The target is a type II toxin-antitoxin system RelE/ParE family toxin from Lentilactobacillus kefiri.

Target sequence: MEKYELLYTDSFANSLDTFISDWKKLKLSQKKIDQYVQKIFELVHSLEYFSDRFADVTDLYQFDQRTRRILIGRQYAIMYRVDQKSRRVYVGSLVSQTQMNFKF

Starting nanobody, numbered sequentially: EVQLVESGGGLVQAGGSLRLSCAASGRTDSIVAIGWFRQAPGKERTFVARILWFADLTYYADSVKGRFTISRDNAKNTVYLQMNSLKPEDTAIYYCAASNGYNIEKGVDYWGQGTQVTVSS

Structure prediction before any mutation:
Amino acid sequence: MEKYELLYTDSFANSLDTFISDWKKLKLSQKKIDQYVQKIFELVHSLEYFSDRFADVTDLYQFDQRTRRILIGRQYAIMYRVDQKSRRVYVGSLVSQTQMNFKF
Amino acid sequence: EVQLVESGGGLVQAGGSLRLSCAASGRTDSIVAIGWFRQAPGKERTFVARILWFADLTYYADSVKGRFTISRDNAKNTVYLQMNSLKPEDTAIYYCAASNGYNIEKGVDYWGQGTQVTVSS
Repeated sequence: MEKYELLYTDSFANSLDTFISDWKKLKLSQKKIDQYVQKIFELVHSLEYFSDRFADVTDLYQFDQRTRRILIGRQYAIMYRVDQKSRRVYVGSLVSQTQMNFKF
Repeated sequence: EVQLVESGGGLVQAGGSLRLSCAASGRTDSIVAIGWFRQAPGKERTFVARILWFADLTYYADSVKGRFTISRDNAKNTVYLQMNSLKPEDTAIYYCAASNGYNIEKGVDYWGQGTQVTVSS
């Protein structure tokens, strides 16, 4: 089973920071925020072994490159792209599942 | 390939303060968590504090809560450990550590060389 290197884009970093900030403004407890963030990374880390396992959403969002989406419960999603030649996965934006306007 | 370089260690009297810095370079785009471990003479290396590379989400060992603060400067790829109310039992080599995973205590992927902190009574 091939292991892919995970690379976190600026979009992922900025969106995660924004969601954490918003959760703090909504007064979610530190424990709750930690649980959400832990779940995000558990799902993302699964891509090291099965990078093609989640749905291709390139046409849904009209991306220029093949883009896949991890659903996180009913509320959030993470975009990602796979470079098979370099064995790398690029982790893109964390978004709400109803959001249609965002950058990778 | 990530390089971690610590600085800021030294000798300080009990009750005093020090600020450690850890500068990261190389392939930092794979780092998820970064923080500090310490090793007292004759003891195992133990966890001190961690912050997410991307966000101000911190976690501390119980022995340092309320006295130590971890922070980051994204523009400089640098993480800081502000150590206040230092005690002789804080004497140790402090190692910067980074992980490609969320839980740095389950696996460190990159270590710095360490910086000595000595707290005299």

Every structure and binding outcome here comes from computation rather than experiment.

## Mutant 1: D29L/L52Y

Binder D29, in CDR1, made a backbone-to-backbone hydrogen bond with target Y8, while L52, in CDR2, grazed target V37. With D29L/L52Y, the binder was predicted to hold the target far less firmly. No reliable pose emerged, so neither mutation could be singled out. The starting design remained the parent, meaning the best so far.

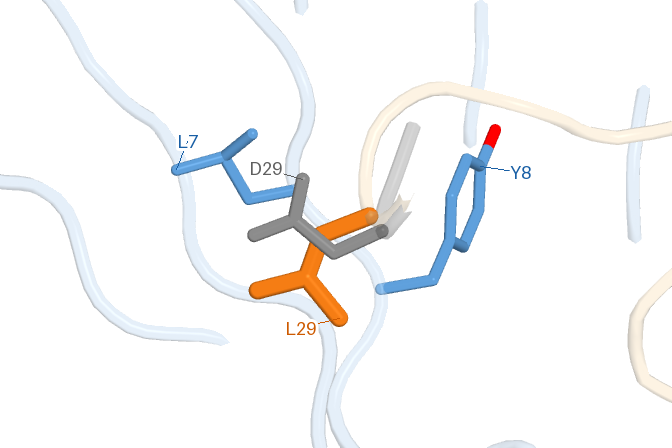
D29L beside target L7 and Y8, with the old side chain gray, the new one orange and target residues blue. In every panel, a dashed line is a polar contact in that particular model; the text goes by what most predictions agree on, which may be fewer bonds.

## Mutant 2: S30G/Y102F

Binder S30 brushed target L6, L7 and Y8, and Y102, in CDR3, packed against target V37, Q38 and F41. The computed verdict on S30G/Y102F was essentially unchanged binding, so the parent stayed. F102 kept that packing and also reached target D34, suggesting that the ring mattered more than its hydroxyl.

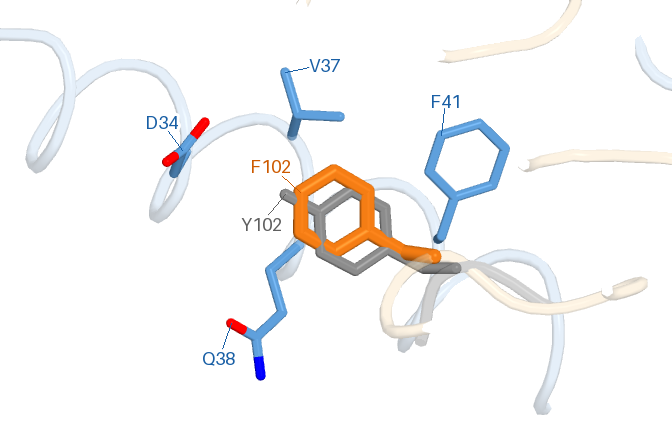
Y102F with target D34, V37, Q38 and F41.

## Mutant 3: V32I/A55H

Binder V32, in CDR1, rested on target Y8 and F41, and A55, in CDR2, on target D17. For V32I/A55H, the predicted binding verdict was strongly unfavorable, and the pair was dropped. The binder could not be placed with confidence. Both mutations added bulk at existing contacts, so either might have caused crowding.

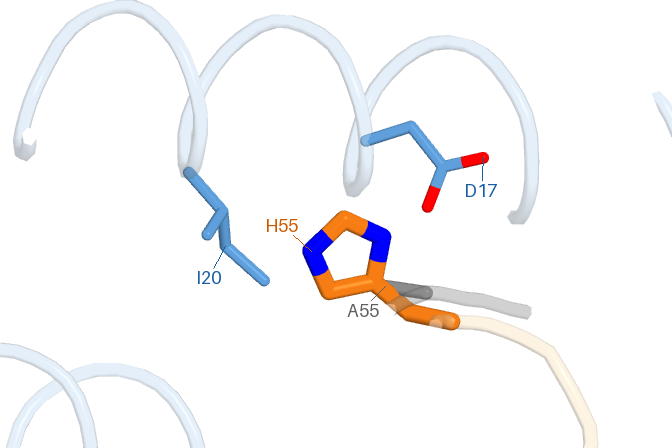
A55H near target D17 and I20.

## Mutant 4: N100L

Binder N100, in CDR3, hydrogen-bonded through its backbone to target H45. As I read the prediction, N100L was a gain for binding, and it became the parent. The backbone bond survived, and binder R27 now packed against target L7. Leucine itself made no new contact, so the interface offered little explanation for the gain.

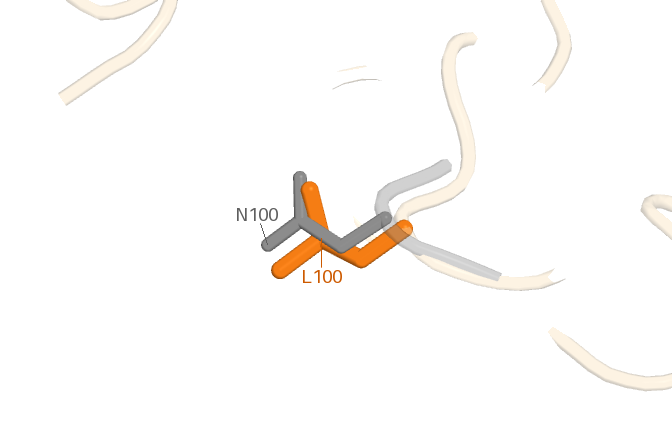
N100L, with no target residue near enough to draw.

## Mutant 5: I31L

Binder I31, in CDR1, only skimmed target Y8. The I31L variant's predicted affinity was about the same, and the parent was kept. Leucine skimmed Y8 too, as seems reasonable for a swap between isomers at the edge of an interface.

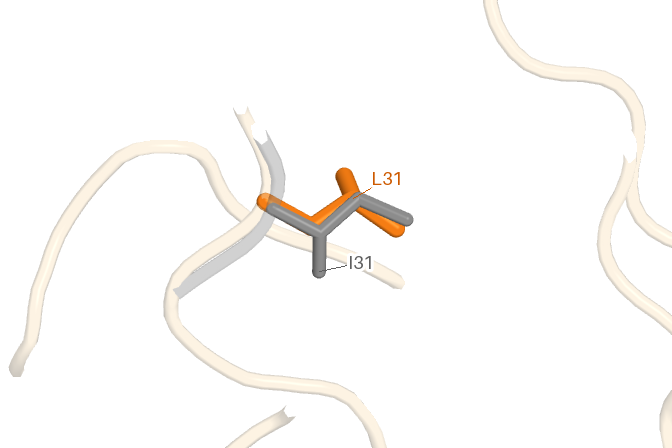
I31L, with no target residue within drawing range.

## Mutant 6: Y102V

In this parent, binder Y102 hydrogen-bonded to target D34 and lay against V37, Q38 and F41. With Y102V, the modelled binder held the target much less firmly, and the mutation was discarded. There was no dependable pose. Since phenylalanine had been tolerated, valine was probably too short to cover the stretch of helix that a ring spanned.

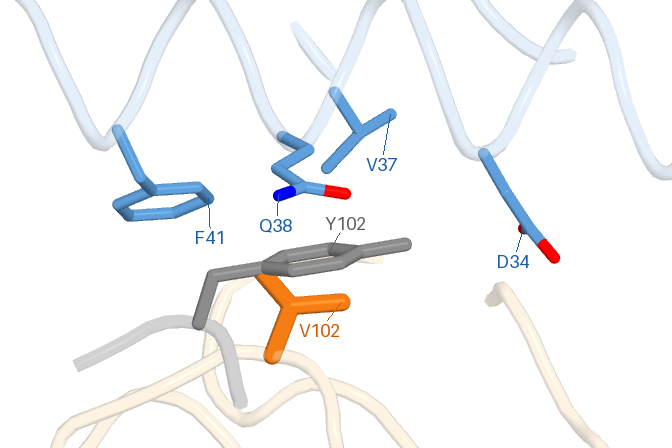
Y102V alongside target D34, V37, Q38 and F41.

## Mutant 7: D29S/I31L

Binder D29 paired backbones with target Y8, which I31 touched lightly. The verdict on D29S/I31L was little change in predicted binding, leaving the parent in place. Both contacts persisted. Binder S30 and Y102 gained hydrogen bonds to the backbones of target L6 and D34, respectively, while R27 left target L7. Serine likely sufficed because the bond to Y8 needed no particular side chain.

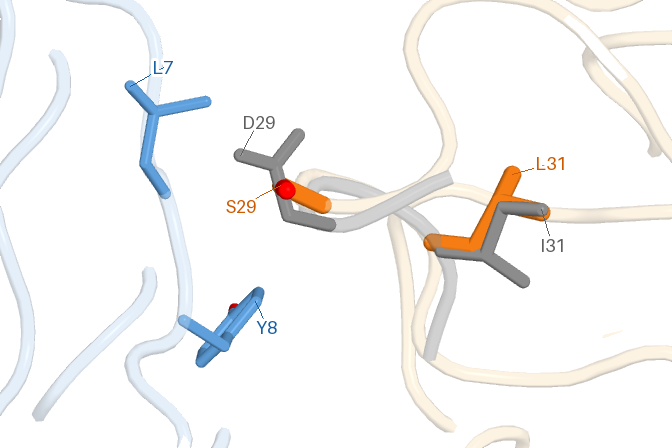
D29S and I31L, shown with target L7 and Y8.

## Mutant 8: R27K/A55L

Binder R27, in CDR1, formed a salt bridge with target E5, packed on L7 and sat near the like-charged R88. Binder A55 lay against target D17. Looking at R27K/A55L, the computed binding verdict was very unfavorable, so neither was kept. No trustworthy pose was found. Lysine preserves the charge but lacks arginine's flat, hydrogen-bonding tip. Alternatively, this second enlargement of A55 may have met a shortage of room.

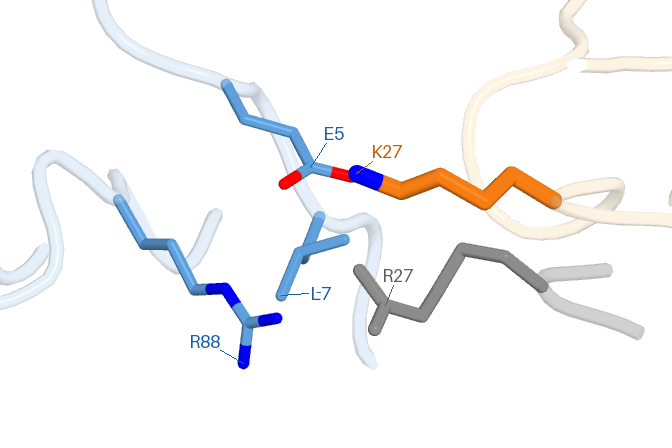
R27K near target E5, L7 and R88.

## Mutant 9: L52Y/L57N

In CDR2, binder L52 grazed target I20 and V37, and L57 packed on target I33 and V37. The way I see it, L52Y/L57N was a large predicted loss for binding, and the parent stood. Y52 hydrogen-bonded to target D34 and packed on V37, while N57 met target I20 and hydrogen-bonded to Q30. The pose shifted, with binder R27 trading target E5 for E48. The new polar bonds apparently did not make up for disturbing a hydrophobic patch.

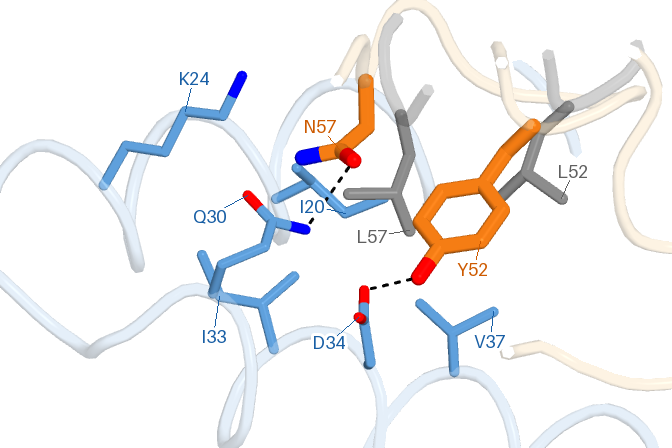
L52Y and L57N among target I20, K24, Q30, I33, D34 and V37.

## Mutant 10: D29N/F54L

Binder D29 held the backbone bond to target Y8, and F54, in CDR2, nestled against target Y8, F12, A13 and F41. The D29N/F54L variant's predicted affinity increased, making it the new parent. N29 kept the bond and added packing on target L7, while L54 retained phenylalanine's partners. Binder A55 moved from target D17 to L16, and Y102's hydrogen bond switched to the backbone of target D34. Removing a charge beside a leucine may have helped, as may a more flexible side chain at 54, but the two were not separated.

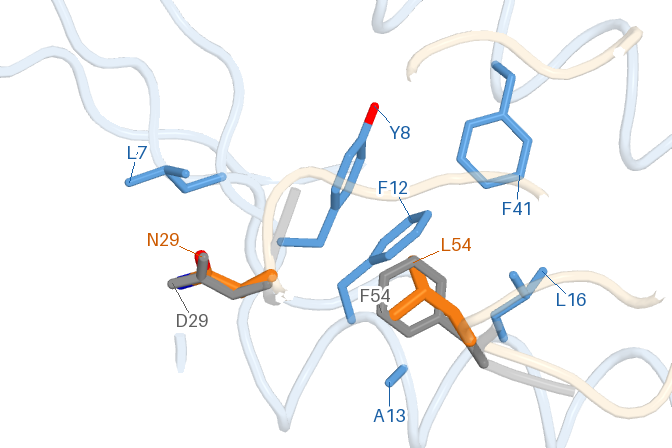
D29N and F54L with target L7, Y8, F12, A13, L16 and F41.

## Mutant 11: N29S/Y102Q

Binder N29 touched target L7 and bonded to Y8, while Y102 bonded to target D34's backbone and covered V37, Q38 and F41. With N29S/Y102Q, the binder's predicted hold was far weaker, and both were dropped. Q102 reached only F41. S29 kept the Y8 bond, but both it and binder R27 lost L7. Binder S30 bonded to target L6's backbone and R72 formed a salt bridge with target D17, evidently without compensating. I suspect the missing ring most, given Y102V.

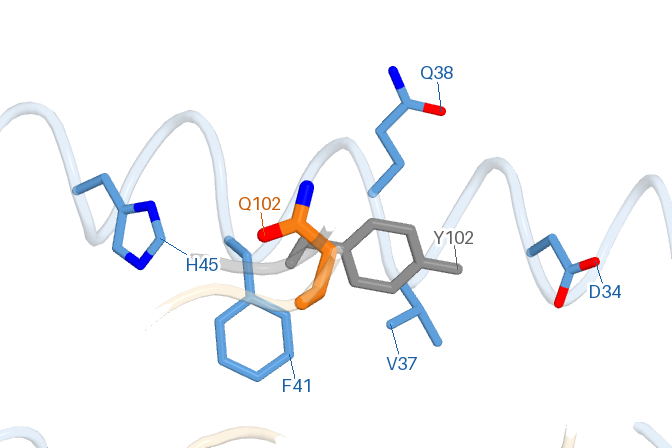
Y102Q beside target D34, V37, Q38, F41 and H45.

## Mutant 12: N29S/I34V

Binder N29 contacted target L7 and Y8, whereas I34, in CDR1, had no steady target contact. The computed verdict on N29S/I34V was reduced binding, so the parent stayed. Binder positions 27 and 29 again lost L7, although S30 bonded to target L6's backbone and A55 regained target D17. Serine had matched aspartate earlier, but perhaps could not replace asparagine's packing. V34 remained clear of the target, though it could have altered the loop's support.

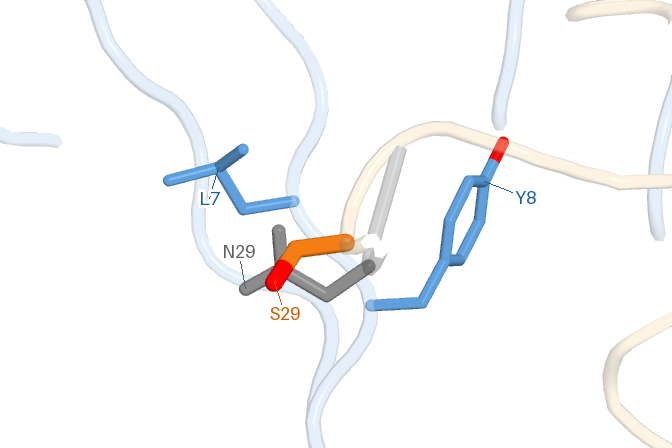
N29S next to target L7 and Y8.

## Mutant 13: S30L/V32Y

Binder S30 lightly touched the target strand from E5 to Y8, and V32 packed on target Y8 and F41. For S30L/V32Y, the modelled binding verdict was heavily unfavorable, and the parent was retained. No convincing pose resulted. As with V32I, crowding at 32 was plausible, but leucine at 30 could also have obstructed the strand.

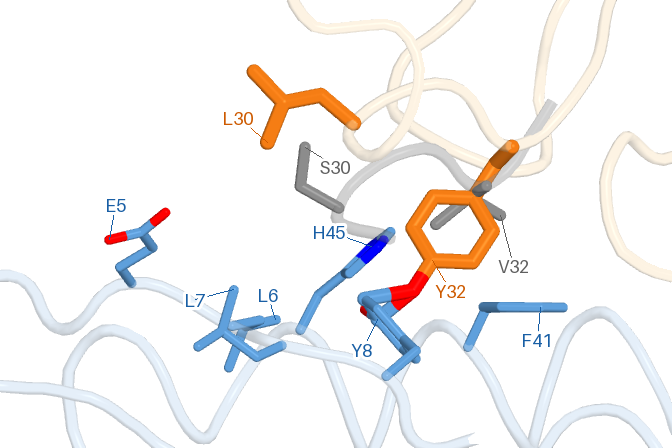
S30L and V32Y with target E5, L6, L7, Y8, F41 and H45.

## Mutant 14: L57F/G101R

Binder L57 packed on target I33 and V37, and G101, in CDR3, just reached target H45. To my eye, L57F/G101R was a predicted gain for binding, and it took over as parent. F57 spread across target I20, Q30, I33 and D34. R101 packed on H45 and formed a salt bridge with target E48, despite the like-charged K3 nearby. Binder T58 gained a backbone bond to target Q30, A55 returned to target D17, and Y102's bond moved off target D34's backbone to its side chain. Broader packing and charge pairing could each have contributed.

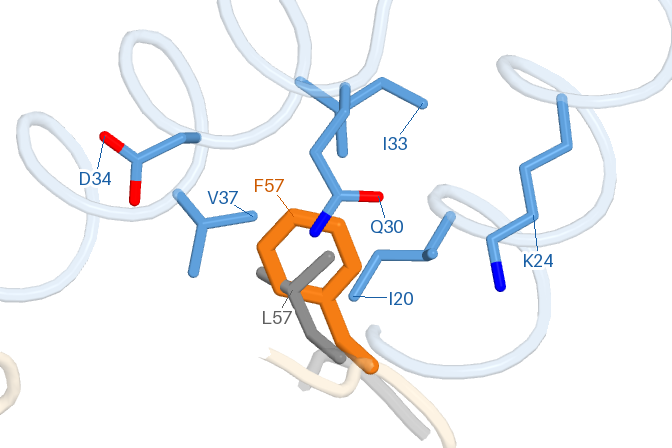
L57F amid target I20, K24, Q30, I33, D34 and V37.

## Mutant 15: F57W

Binder F57 lay across target I20, Q30, I33 and D34. The F57W variant's computed affinity was maintained, so the parent kept its phenylalanine. Tryptophan held the same partners and extended to target K24. The site seemed to have room for a larger ring without rewarding it.

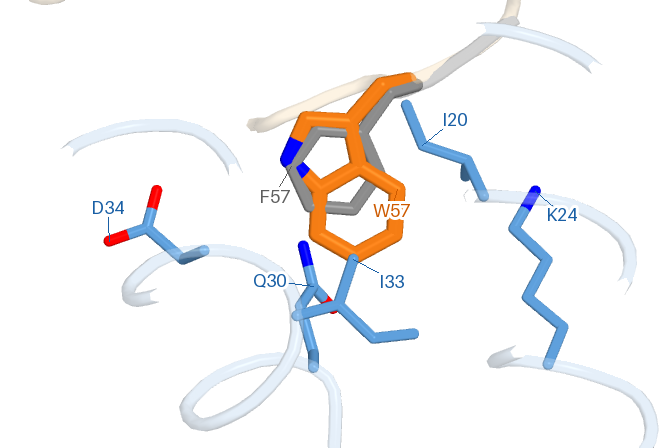
F57W with target I20, K24, Q30, I33 and D34.

## Mutant 16: N29S/L52F

Binder N29 packed on target L7 and bonded to Y8, while L52 grazed target I20 and V37. With N29S/L52F, the binder was predicted to grip much less firmly, and the pair was set aside. S29 lost L7, though binder S30 gained bonds to target E5 and L6. F52 pressed on target V37 and F41. Meanwhile, binder F57 slid from target Q30 toward V37, and D56 and T58 lost their backbone bonds to target K24 and Q30. A ring at 52 may have displaced CDR2, which would fit both L52Y mutants too.

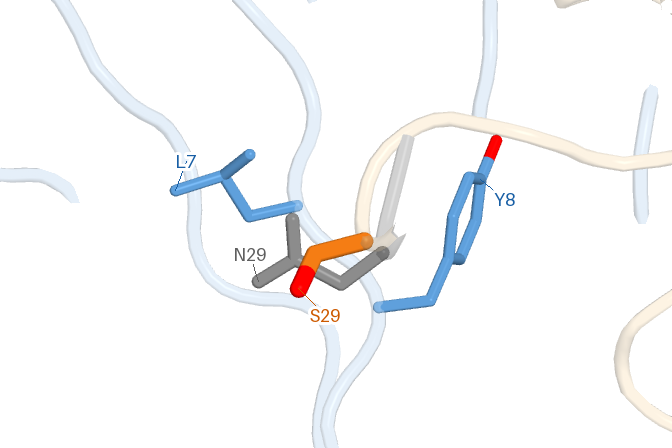
N29S beside target L7 and Y8.

## What the predictions favor

The best design was mutant 14, carrying D29N/F54L/L57F/N100L/G101R. It had a confidently modelled interface and far better predicted binding than the start.

Final sequence: EVQLVESGGGLVQAGGSLRLSCAASGRTNSIVAIGWFRQAPGKERTFVARILWLADFTYYADSVKGRFTISRDNAKNTVYLQMNSLKPEDTAIYYCAASLRYNIEKGVDYWGQGTQVTVSS

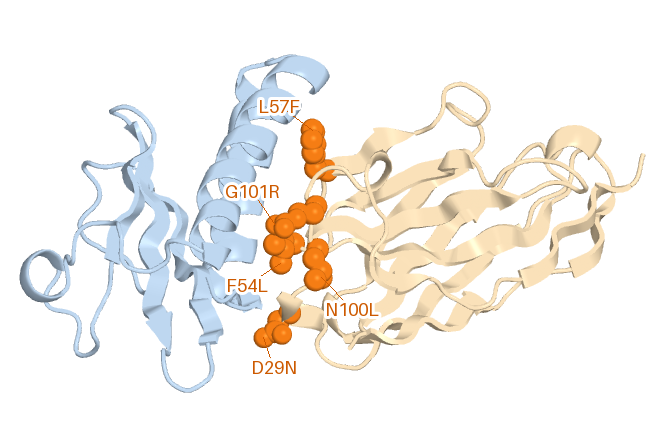
The final complex, with the target pale blue, the binder pale orange and side chains changed from the start as orange spheres.

Along the target strand, the predictions favor binder R27 paired with target E5, and asparagine at 29 packing on target L7 while its backbone bonds to Y8. At the hydrophobic center, they favor compact side chains: binder V32 against target Y8 and F41, L54 against those and F12 and A13, and A55 against target L16 and D17.

On the target's helices, they favor aromatic rings at binder 57, over target I20 and I33, and at binder 102, over target V37, Q38 and F41. The preferred CDR3 also has L100, whose backbone bonds to target H45, and R101, which pairs with target E48.

The clearest thing to avoid is losing the ring at binder 102. Rings at 52, extra bulk at 32 or 55, and serine in place of N29 also look risky, although each was only tested alongside another mutation.